Client: A lone histidine marks this mostly helical site on our target, an Hpt domain-containing protein from Eubacteriales.

The target sequence is: MTIKQCYQAMGADFEEIFQRIPSEAMIRKFAVKFPEDKSFAELTKALEQGDVETAFRAAHTIKGLCLTLGFSHLTAPASELTELLRAGRLDGSEALYDQLAQAYNRTVELLRAVD

The starting nanobody is: EVQLVESGGGVVQPGRSLRLSCAASGFISDDDAIHWVRQAPGKGLEWIGNIFLNGSPGYNPSLKSLVTISRDDSTNTLYLQMNSLRAEDTAIYYCARSSFAGMADISSFESWGKGTLVTVSS

Predicted starting complex, target first:
């Protein structure tokens, strides 16, 4: 599928990134790199270890990538988790992580199907 | 160490055009963007647009018809062309660098220049 069809399938905001990168080809180039970014695995590991500082930095990077790429379907759970961790809290992070993980895994699956 | 230096500001009459320059030095990653941002007196930061090292520029939709961002690779210099200037375009104009992950969040921008003042006055 094309990158524009992929954005539609994931319910993402293609116009968000097009404003900053007005090239479908360049958007494709950056978007298909998202599954290669290690921040999600780092977030998972840090949360399992109770390492709030590392978890915050990983979540913050994921939020930044989602905002940049216009992955609006991920932005809300990523932002909420980032703010919880910024406050130094782990209480409630499991529910936010599960929400984020579900949307993240679907997004990665779709991105890997881009031609 | 990345350094960005703005120039080209000054006093200009309404309706005129002005081109600002941002001279970049140091190593900038291919995935980084350079941004133009302005701050009017007593106001917050307003993002104008950006450009990647080898990419097309992107713009704030509110300003897109008024500005053009370009780059000269041979001199590692970015430009902000502003047309039909108005009094509300009076501001300090900055250039700044962001990583790809930080480009949607001005608070994450780095290597800010000191800014160049543009005053639009009759």
């Amino acid at each position: 599928m094309t990158i524009k069809q992929c954005y539609q399938a994931m319910g993402a905001d293609f116009e968000e990134i097009f404003q900053r990168i007005p090239s479908e080809a360049m958007i494709r180039k950056f978007a298909v790199k998202f599954p290669e970014d290690k921040s999600f695995a780092e977030l998972t590991k840090a949360l399992e270890q109770g390492d709030v500082e590392t978890a915050f930095r990983a979540a913050h990077t994921i939020k930044g990538l989602c905002l940049t790429l216009g992955f609006s379907h991920l932005t809300a759970p990523a932002s909420e988790l980032t703010e919880l961790l910024r406050a130094g809290r782990l209480d409630g992070s499991e529910a936010l992580y599960d929400q984020l993980a579900q949307a993240y895994n679907r997004t990665v699956e779709l991105l890997r199907a881009v031609d | 160490e990345v350094q960005l230096v703005e120039s080209g500001g000054g006093v200009v009459q309404p309706g005129r055009s002005l081109r600002l320059s941002c001279a970049a030095s140091g190593f900038i990653s291919d995935d980084d963007a350079i941004h133009w941002v302005r701050q009017a007196p007593g106001k917050g930061l307003e993002w104008i647009g950006n450009i990647f090292l080898n990419g097309s520029p992107g713009y704030n939709p509110s300003l897109k018809s008024l500005v053009t961002i370009s780059r000269d690779d041979s001199t590692n210099t970015l430009y902000l062309q502003m047309n039909s200037l108005r009094a509300e375009d009076t501001a300090i104009y900055y250039c700044a660098r962001s990583s790809f992950a930080g480009m949607a969040d001005i608070s994450s921008f780095e290597s800010w220049g000191k800014g160049t003042l543009v005053t639009v006055s009759s």

Consultant: Every structure and outcome here is a computed prediction, and none is an experimental measurement. All mutations are in the binder, and numbering runs sequentially along each chain, without an antibody scheme. The template means the best design so far.

Client: What is the expected binding outcome of p.Asp31Tyr in CDR1 with p.Met103Asp in CDR3?

Consultant: Predicted binding is greatly diminished. In the template, Asp31 rests on target Phe30 and forms a salt bridge with Lys33, while Met103 lies against target Arg20 and Thr68. The mutant has no reliable pose. Losing either the charge pair or the nonpolar packing could be responsible.

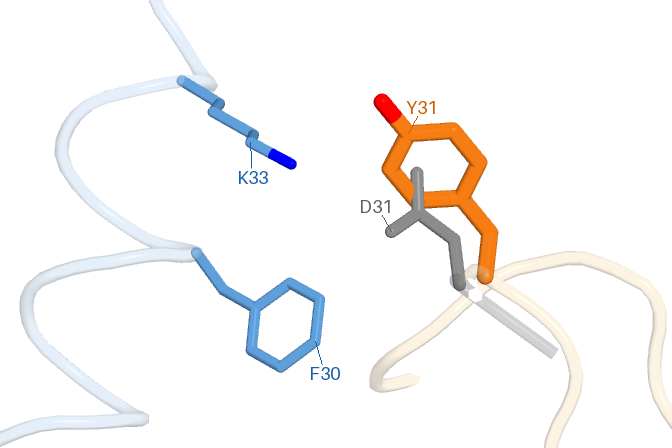
Here p.Asp31Tyr is laid onto the template's pose near Phe30 and Lys33, with the old side chain gray, the new one orange and target residues blue. Dashes in these pictures mark polar contacts in a single prediction; the description keeps to bonds found in a majority of the models.

Client: Does p.Ala104Ile in CDR3 cost us anything in binding?

Consultant: Yes, a great deal of predicted binding is lost. The methyl of Ala104 touches target Leu67, and with isoleucine the binder cannot be placed confidently. I infer there is too little room for a branched side chain.

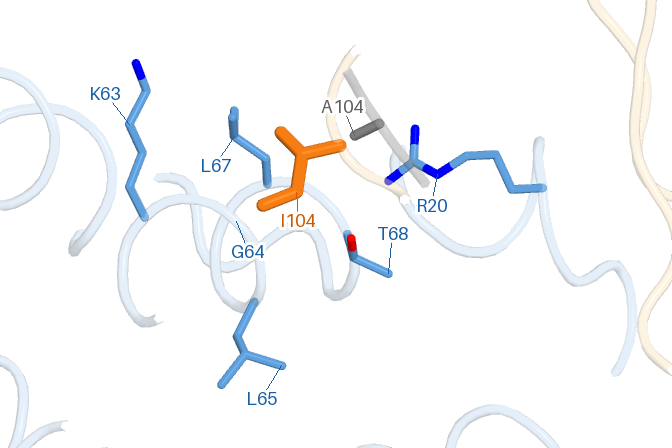
The p.Ala104Ile mutation is overlaid on the template's pose near target Gly64, Leu67 and Thr68.

Client: Should p.Ala104Ser be considered a gain-of-binding variant?

Consultant: No, it is predicted to lose binding, and its pose is uncertain. Serine is close to alanine in size, so its polar hydroxyl may be a poor neighbor for target Leu67.

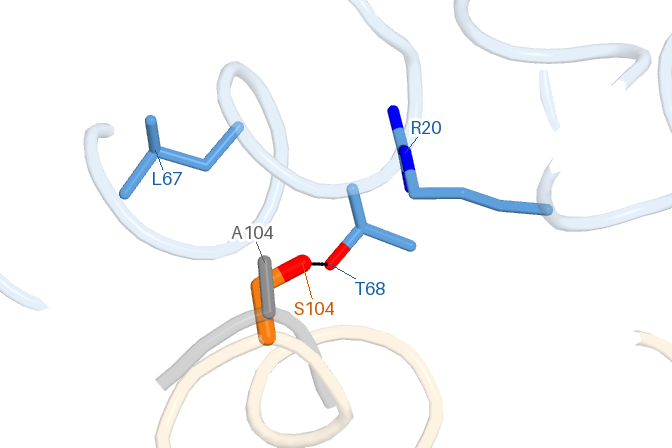
The p.Ala104Ser mutation appears with target Arg20, Leu67 and Thr68.

Client: Is it true that p.Ser108Glu in CDR3 would leave binding unaffected?

Consultant: No, predicted binding rises sharply. Ser108 only grazes target His60, whereas glutamate forms a hydrogen bond with it. The longer side chain seems to bring a good acceptor within reach of the histidine ring. This mutant becomes the template.

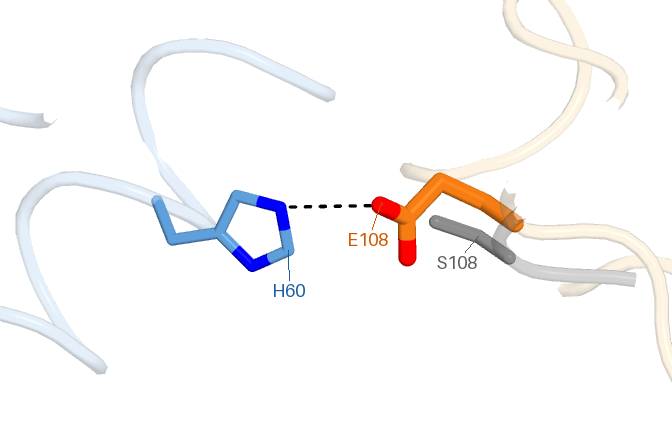
The p.Ser108Glu mutation is shown beside target His60.

Client: What should we expect from p.Phe52Tyr in CDR2 with p.Phe100Leu in CDR3?

Consultant: Much weaker predicted binding. Phe52 touches target Ile21, Met26 and Phe30, but tyrosine keeps only Phe30. Leu100 retains target Phe30, Leu65 and Thr68 while giving up Ile21 and Leu69. Binder Asp31 also leaves Phe30, and binder Tyr59 loses its backbone hydrogen bond to target Gln19. This nonpolar patch seems to suit the phenylalanines, though neither mutation can be blamed alone.

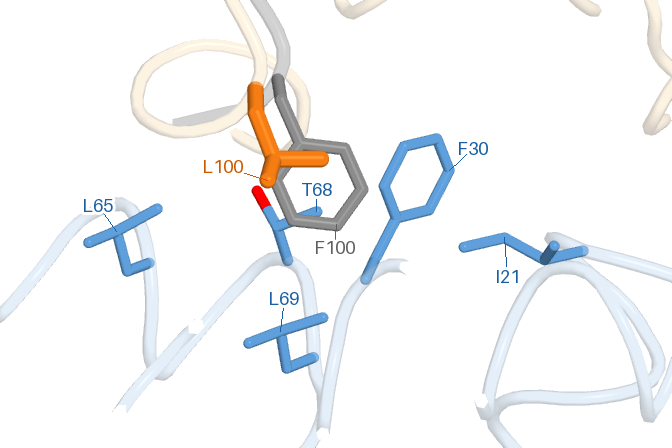
The p.Phe100Leu mutation appears among target Ile21, Phe30, Leu65, Thr68 and Leu69.

Client: Is there a binding cost to p.Tyr59Arg in CDR2?

Consultant: Yes, modelled binding falls. Both residues make the same backbone-to-backbone hydrogen bond with target Gln19, so the contacts don't explain the loss.

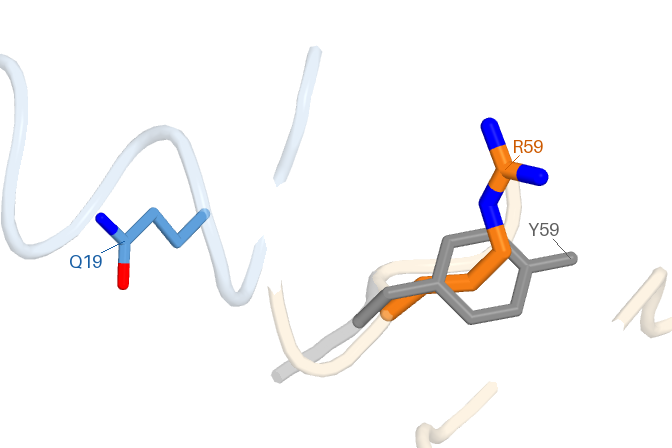
The p.Tyr59Arg mutation is drawn with target Gln19.

Client: Does p.Ala104Thr count as a gain of binding?

Consultant: No, a large loss is predicted. Alanine's contact with target Leu67 gives way to an unresolved pose. Threonine, like isoleucine, branches next to the backbone, and both fare worse than serine, which suggests crowding.

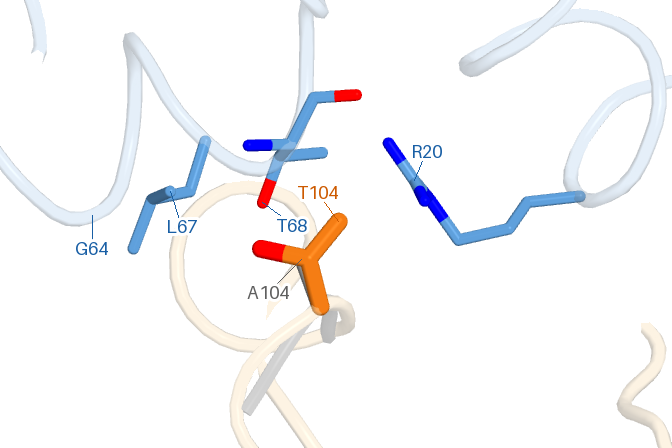
The p.Ala104Thr mutation is laid onto the template's pose beside target Arg20, Gly64, Leu67 and Thr68.

Client: Would p.Pro57Ala in CDR2 leave binding as it is?

Consultant: No, binding is expected to rise. Proline skims target Pro22, and alanine only skims Arg20 and Pro22. Elsewhere, binder Asn50 gains a hydrogen bond to the target's Arg20 backbone and binder Ser56 meets target Met26, although binder Met103 leaves target Ile21. Removing proline's rigid ring may let the loop settle better. This is the new template.

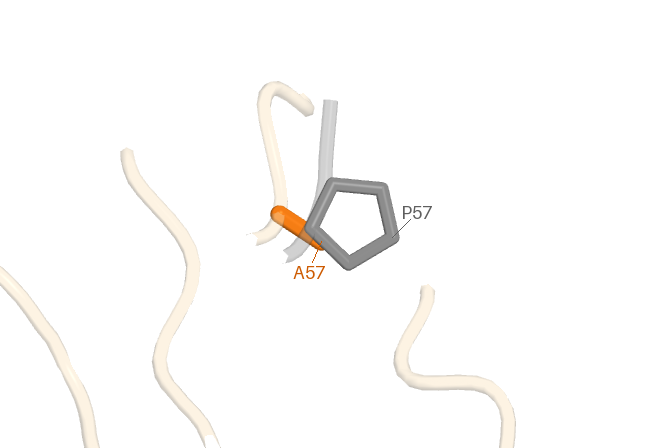
The p.Pro57Ala mutation is shown with no target residue close enough to draw.

Client: What is the likely outcome of p.Phe100Asn?

Consultant: Severely diminished binding is predicted. Phe100 nestles among target Ile21, Phe30, Leu65, Thr68 and Leu69, and its backbone hydrogen-bonds to Thr68. With asparagine, no dependable pose emerges. A small polar amide presumably cannot cover that greasy surface as the ring does.

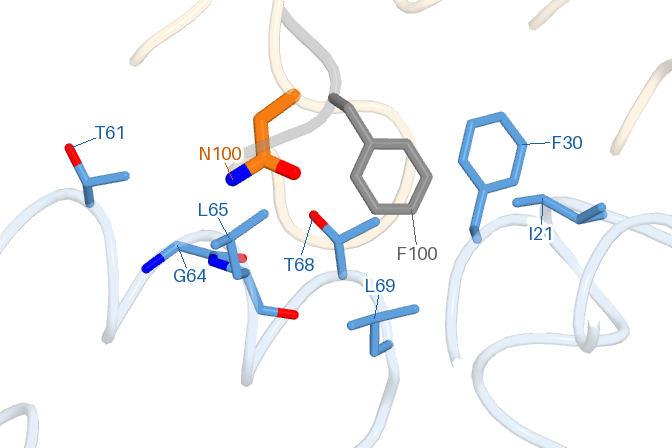
The p.Phe100Asn mutation is overlaid on the template's pose among target Ile21, Phe30, Leu65 and Leu69.

Client: Do we give up any binding with p.Ala104Gly?

Consultant: Yes, predicted binding drops. Glycine makes a backbone hydrogen bond to target Thr68 but loses the Leu67 contact, and binder Asp31 loses its salt bridge to target Lys33. Together with the other substitutions here, this suggests that one methyl is the best fit.

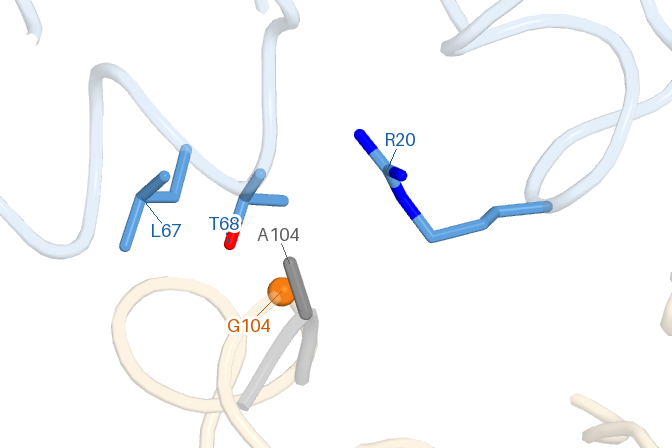
The p.Ala104Gly mutation appears near target Arg20, Leu67 and Thr68.

Client: Is p.Gly102Glu with p.Glu108Asp, both in CDR3, a gain-of-binding mutant?

Consultant: No, it loses heavily in computed binding. Gly102 brushes target Thr68, while Glu102 finds no stable partner, and Asp108 hardly reaches target His60. Binder Asn50, Ser56 and framework Pro61 also lose their respective contacts with target Arg20, Met26 and Gln19, so the disturbance extends beyond CDR3.

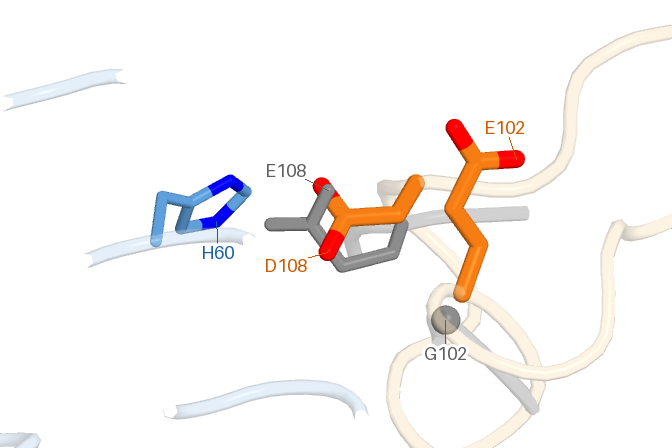
The p.Glu108Asp and p.Gly102Glu mutations are drawn with target His60.

Client: Would p.Glu108Asp alone leave binding unaffected?

Consultant: No, predicted binding drops, though less than for the pair. Aspartate keeps the hydrogen bond to target His60 here, so the contacts offer no clear cause, but its shorter reach may give poorer geometry. The comparison suggests that Glu102 adds harm in the double mutant.

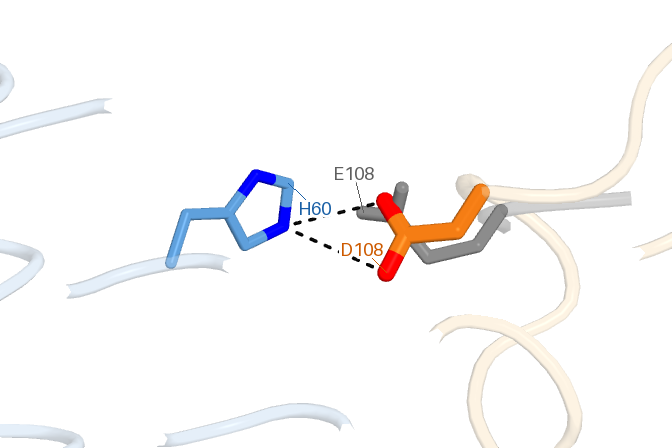
The p.Glu108Asp mutation is shown beside target His60.

Client: What do you expect of p.Asn54Ile in CDR2 with p.Ala101Leu in CDR3?

Consultant: Far weaker modelled binding. Asn54 lightly touches target Met26, and Ala101 sits against target Gly64 and Leu65. The mutant has no trustworthy placement. Leucine may be too bulky so close to the helix, but this pair doesn't isolate it.

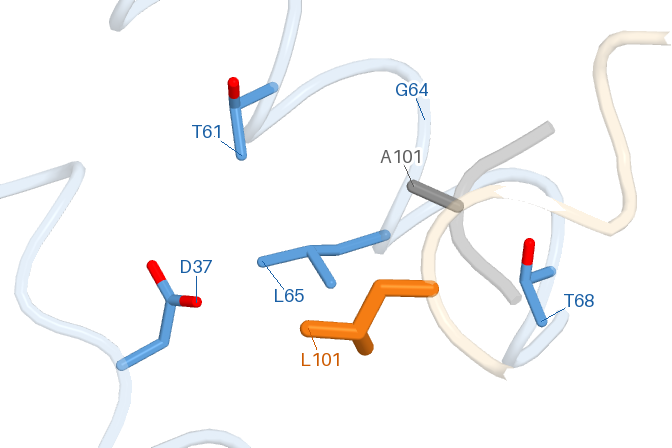
The p.Ala101Leu mutation appears near target Thr61, Gly64, Leu65 and Thr68.

Client: Does p.Asp31Glu with p.Met103Phe cost us anything?

Consultant: Yes, the predicted loss is large. Glu31 keeps target Phe30 and Lys33, Phe103 adds target Ile21 to Arg20 and Thr68, and binder Asp30 gains a salt bridge with target Lys29. However, binder Phe100 loses Ile21 and binder Ser56 loses Met26. The new ring might displace better packing, though the contacts don't readily explain so large a drop.

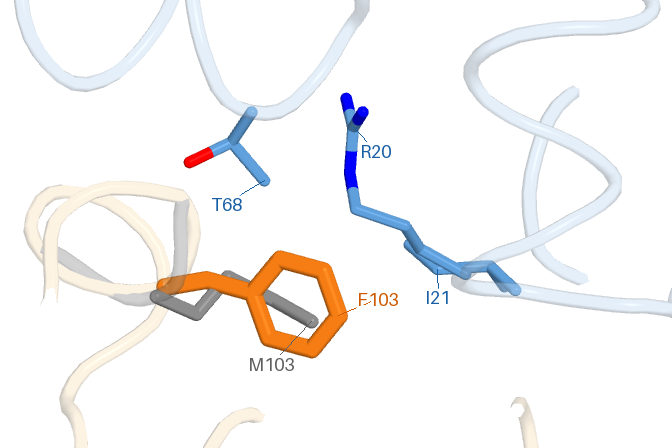
The p.Met103Phe mutation is drawn with target Arg20, Ile21 and Thr68.

Client: Should p.Ser56Val in CDR2 with p.Gly102Ala be considered a gain?

Consultant: Yes, it gains predicted binding. Ser56 rests only on target Met26, while valine also covers Pro22 and Ser23 in the adjoining target loop. Ala102, like glycine, just brushes target Thr68. Broader nonpolar packing is a plausible cause, but alanine could also stiffen CDR3, so the credit stays shared. Both enter the template.

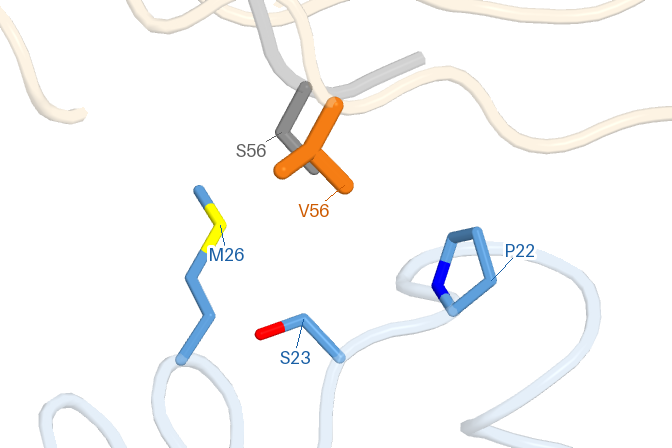
The p.Ser56Val mutation appears with target Pro22, Ser23 and Met26.

Client: Is binding unchanged by p.Phe100Tyr with p.Ala101Gly?

Consultant: No, it is predicted to fall steeply. Tyr100 keeps target Phe30, Leu65 and the backbone hydrogen bond to Thr68, but stops packing against Ile21, Thr68 and Leu69. Gly101 trades alanine's contact with target Leu65 for a backbone hydrogen bond to Thr68, and binder Glu108 gains packing against target His60. Those additions apparently cannot replace the lost nonpolar fit.

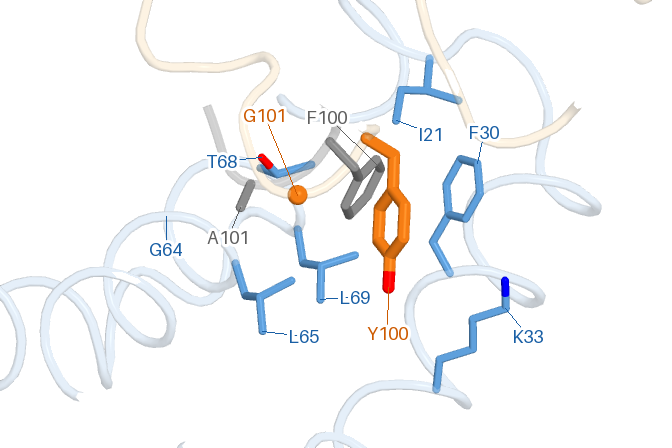
The p.Phe100Tyr and p.Ala101Gly mutations are shown among target Ile21, Phe30, Leu65, Thr68 and Leu69.

Client: What is the expected outcome of p.Asp31Ser with p.Asn54Ile?

Consultant: Diminished binding is expected. Ser31 still touches target Phe30 but cannot form the salt bridge with Lys33, while Ile54 packs more closely than asparagine against target Met26. The missing charge is a plausible cause, though Ile54 may contribute. Since this mutant holds a pose with Ile54, Leu101 looks the likelier problem in the earlier pair.

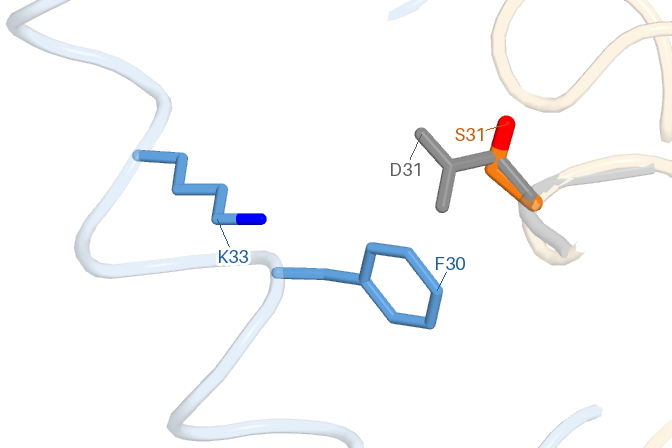
The p.Asp31Ser mutation is drawn with target Phe30 and Lys33.

Client: Does p.Asn54Tyr carry a binding cost?

Consultant: Yes, computed binding declines. Asparagine's faint touch on target Met26 gives way to no lasting contact, and binder Phe100 loses target Ile21. The large ring may unsettle nearby packing without adding any of its own.

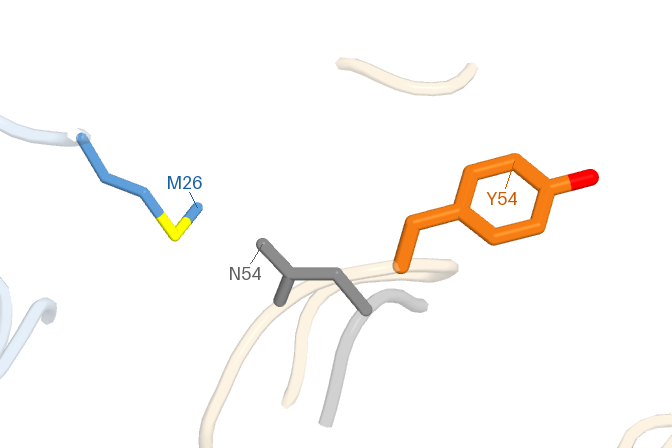
The p.Asn54Tyr mutation is shown with target Met26.

Client: Which design is best overall?

Consultant: The template carrying p.Ser56Val, p.Pro57Ala, p.Gly102Ala and p.Ser108Glu. Its predicted binding is far better than that of the starting nanobody, and its interface is modelled with confidence.

Its sequence is: EVQLVESGGGVVQPGRSLRLSCAASGFISDDDAIHWVRQAPGKGLEWIGNIFLNGVAGYNPSLKSLVTISRDDSTNTLYLQMNSLRAEDTAIYYCARSSFAAMADISEFESWGKGTLVTVSS

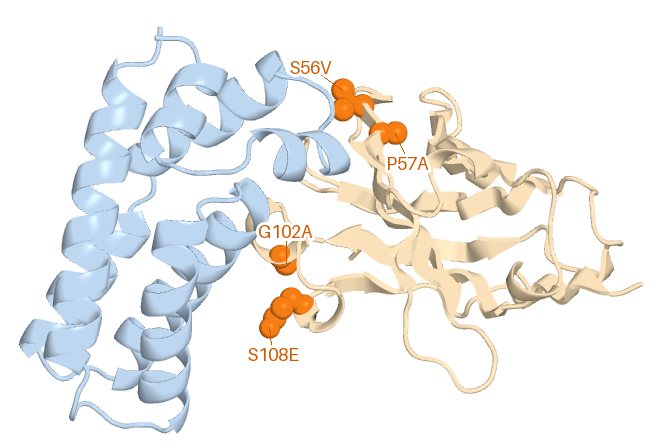
The whole complex shows the target in pale blue and the binder in pale orange, with side chains that differ from the start as orange spheres.

Client: So what does this target want from a binder?

Consultant: The predictions favor a nonpolar center, with binder Phe100 against target Ile21, Phe30, Leu65, Thr68 and Leu69, and binder Phe52 against target Ile21, Met26 and Phe30. Beside these, they favor small alanines at binder positions 101 and 104, facing target Leu65 and Leu67, and a flexible Met103 across target Arg20, Ile21 and Thr68.

Around that center they favor two binder acids, Asp31 for target Lys33 and the longer Glu108 for target His60. The preferred CDR2 has alanine in place of proline at 57, with Asn50 and Tyr59 hydrogen-bonding to the target backbone at Arg20 and Gln19. Binder Val56, over target Pro22, Ser23 and Met26, is favored together with Ala102.

They argue against branching, polarity or glycine at binder position 104, asparagine at 100, a shorter acid at 108, arginine at 59 and tyrosine at 54. Replacements at 31, 52, 101 and 103, and glutamate at 102, also look unfavorable, although that evidence comes only from paired mutations.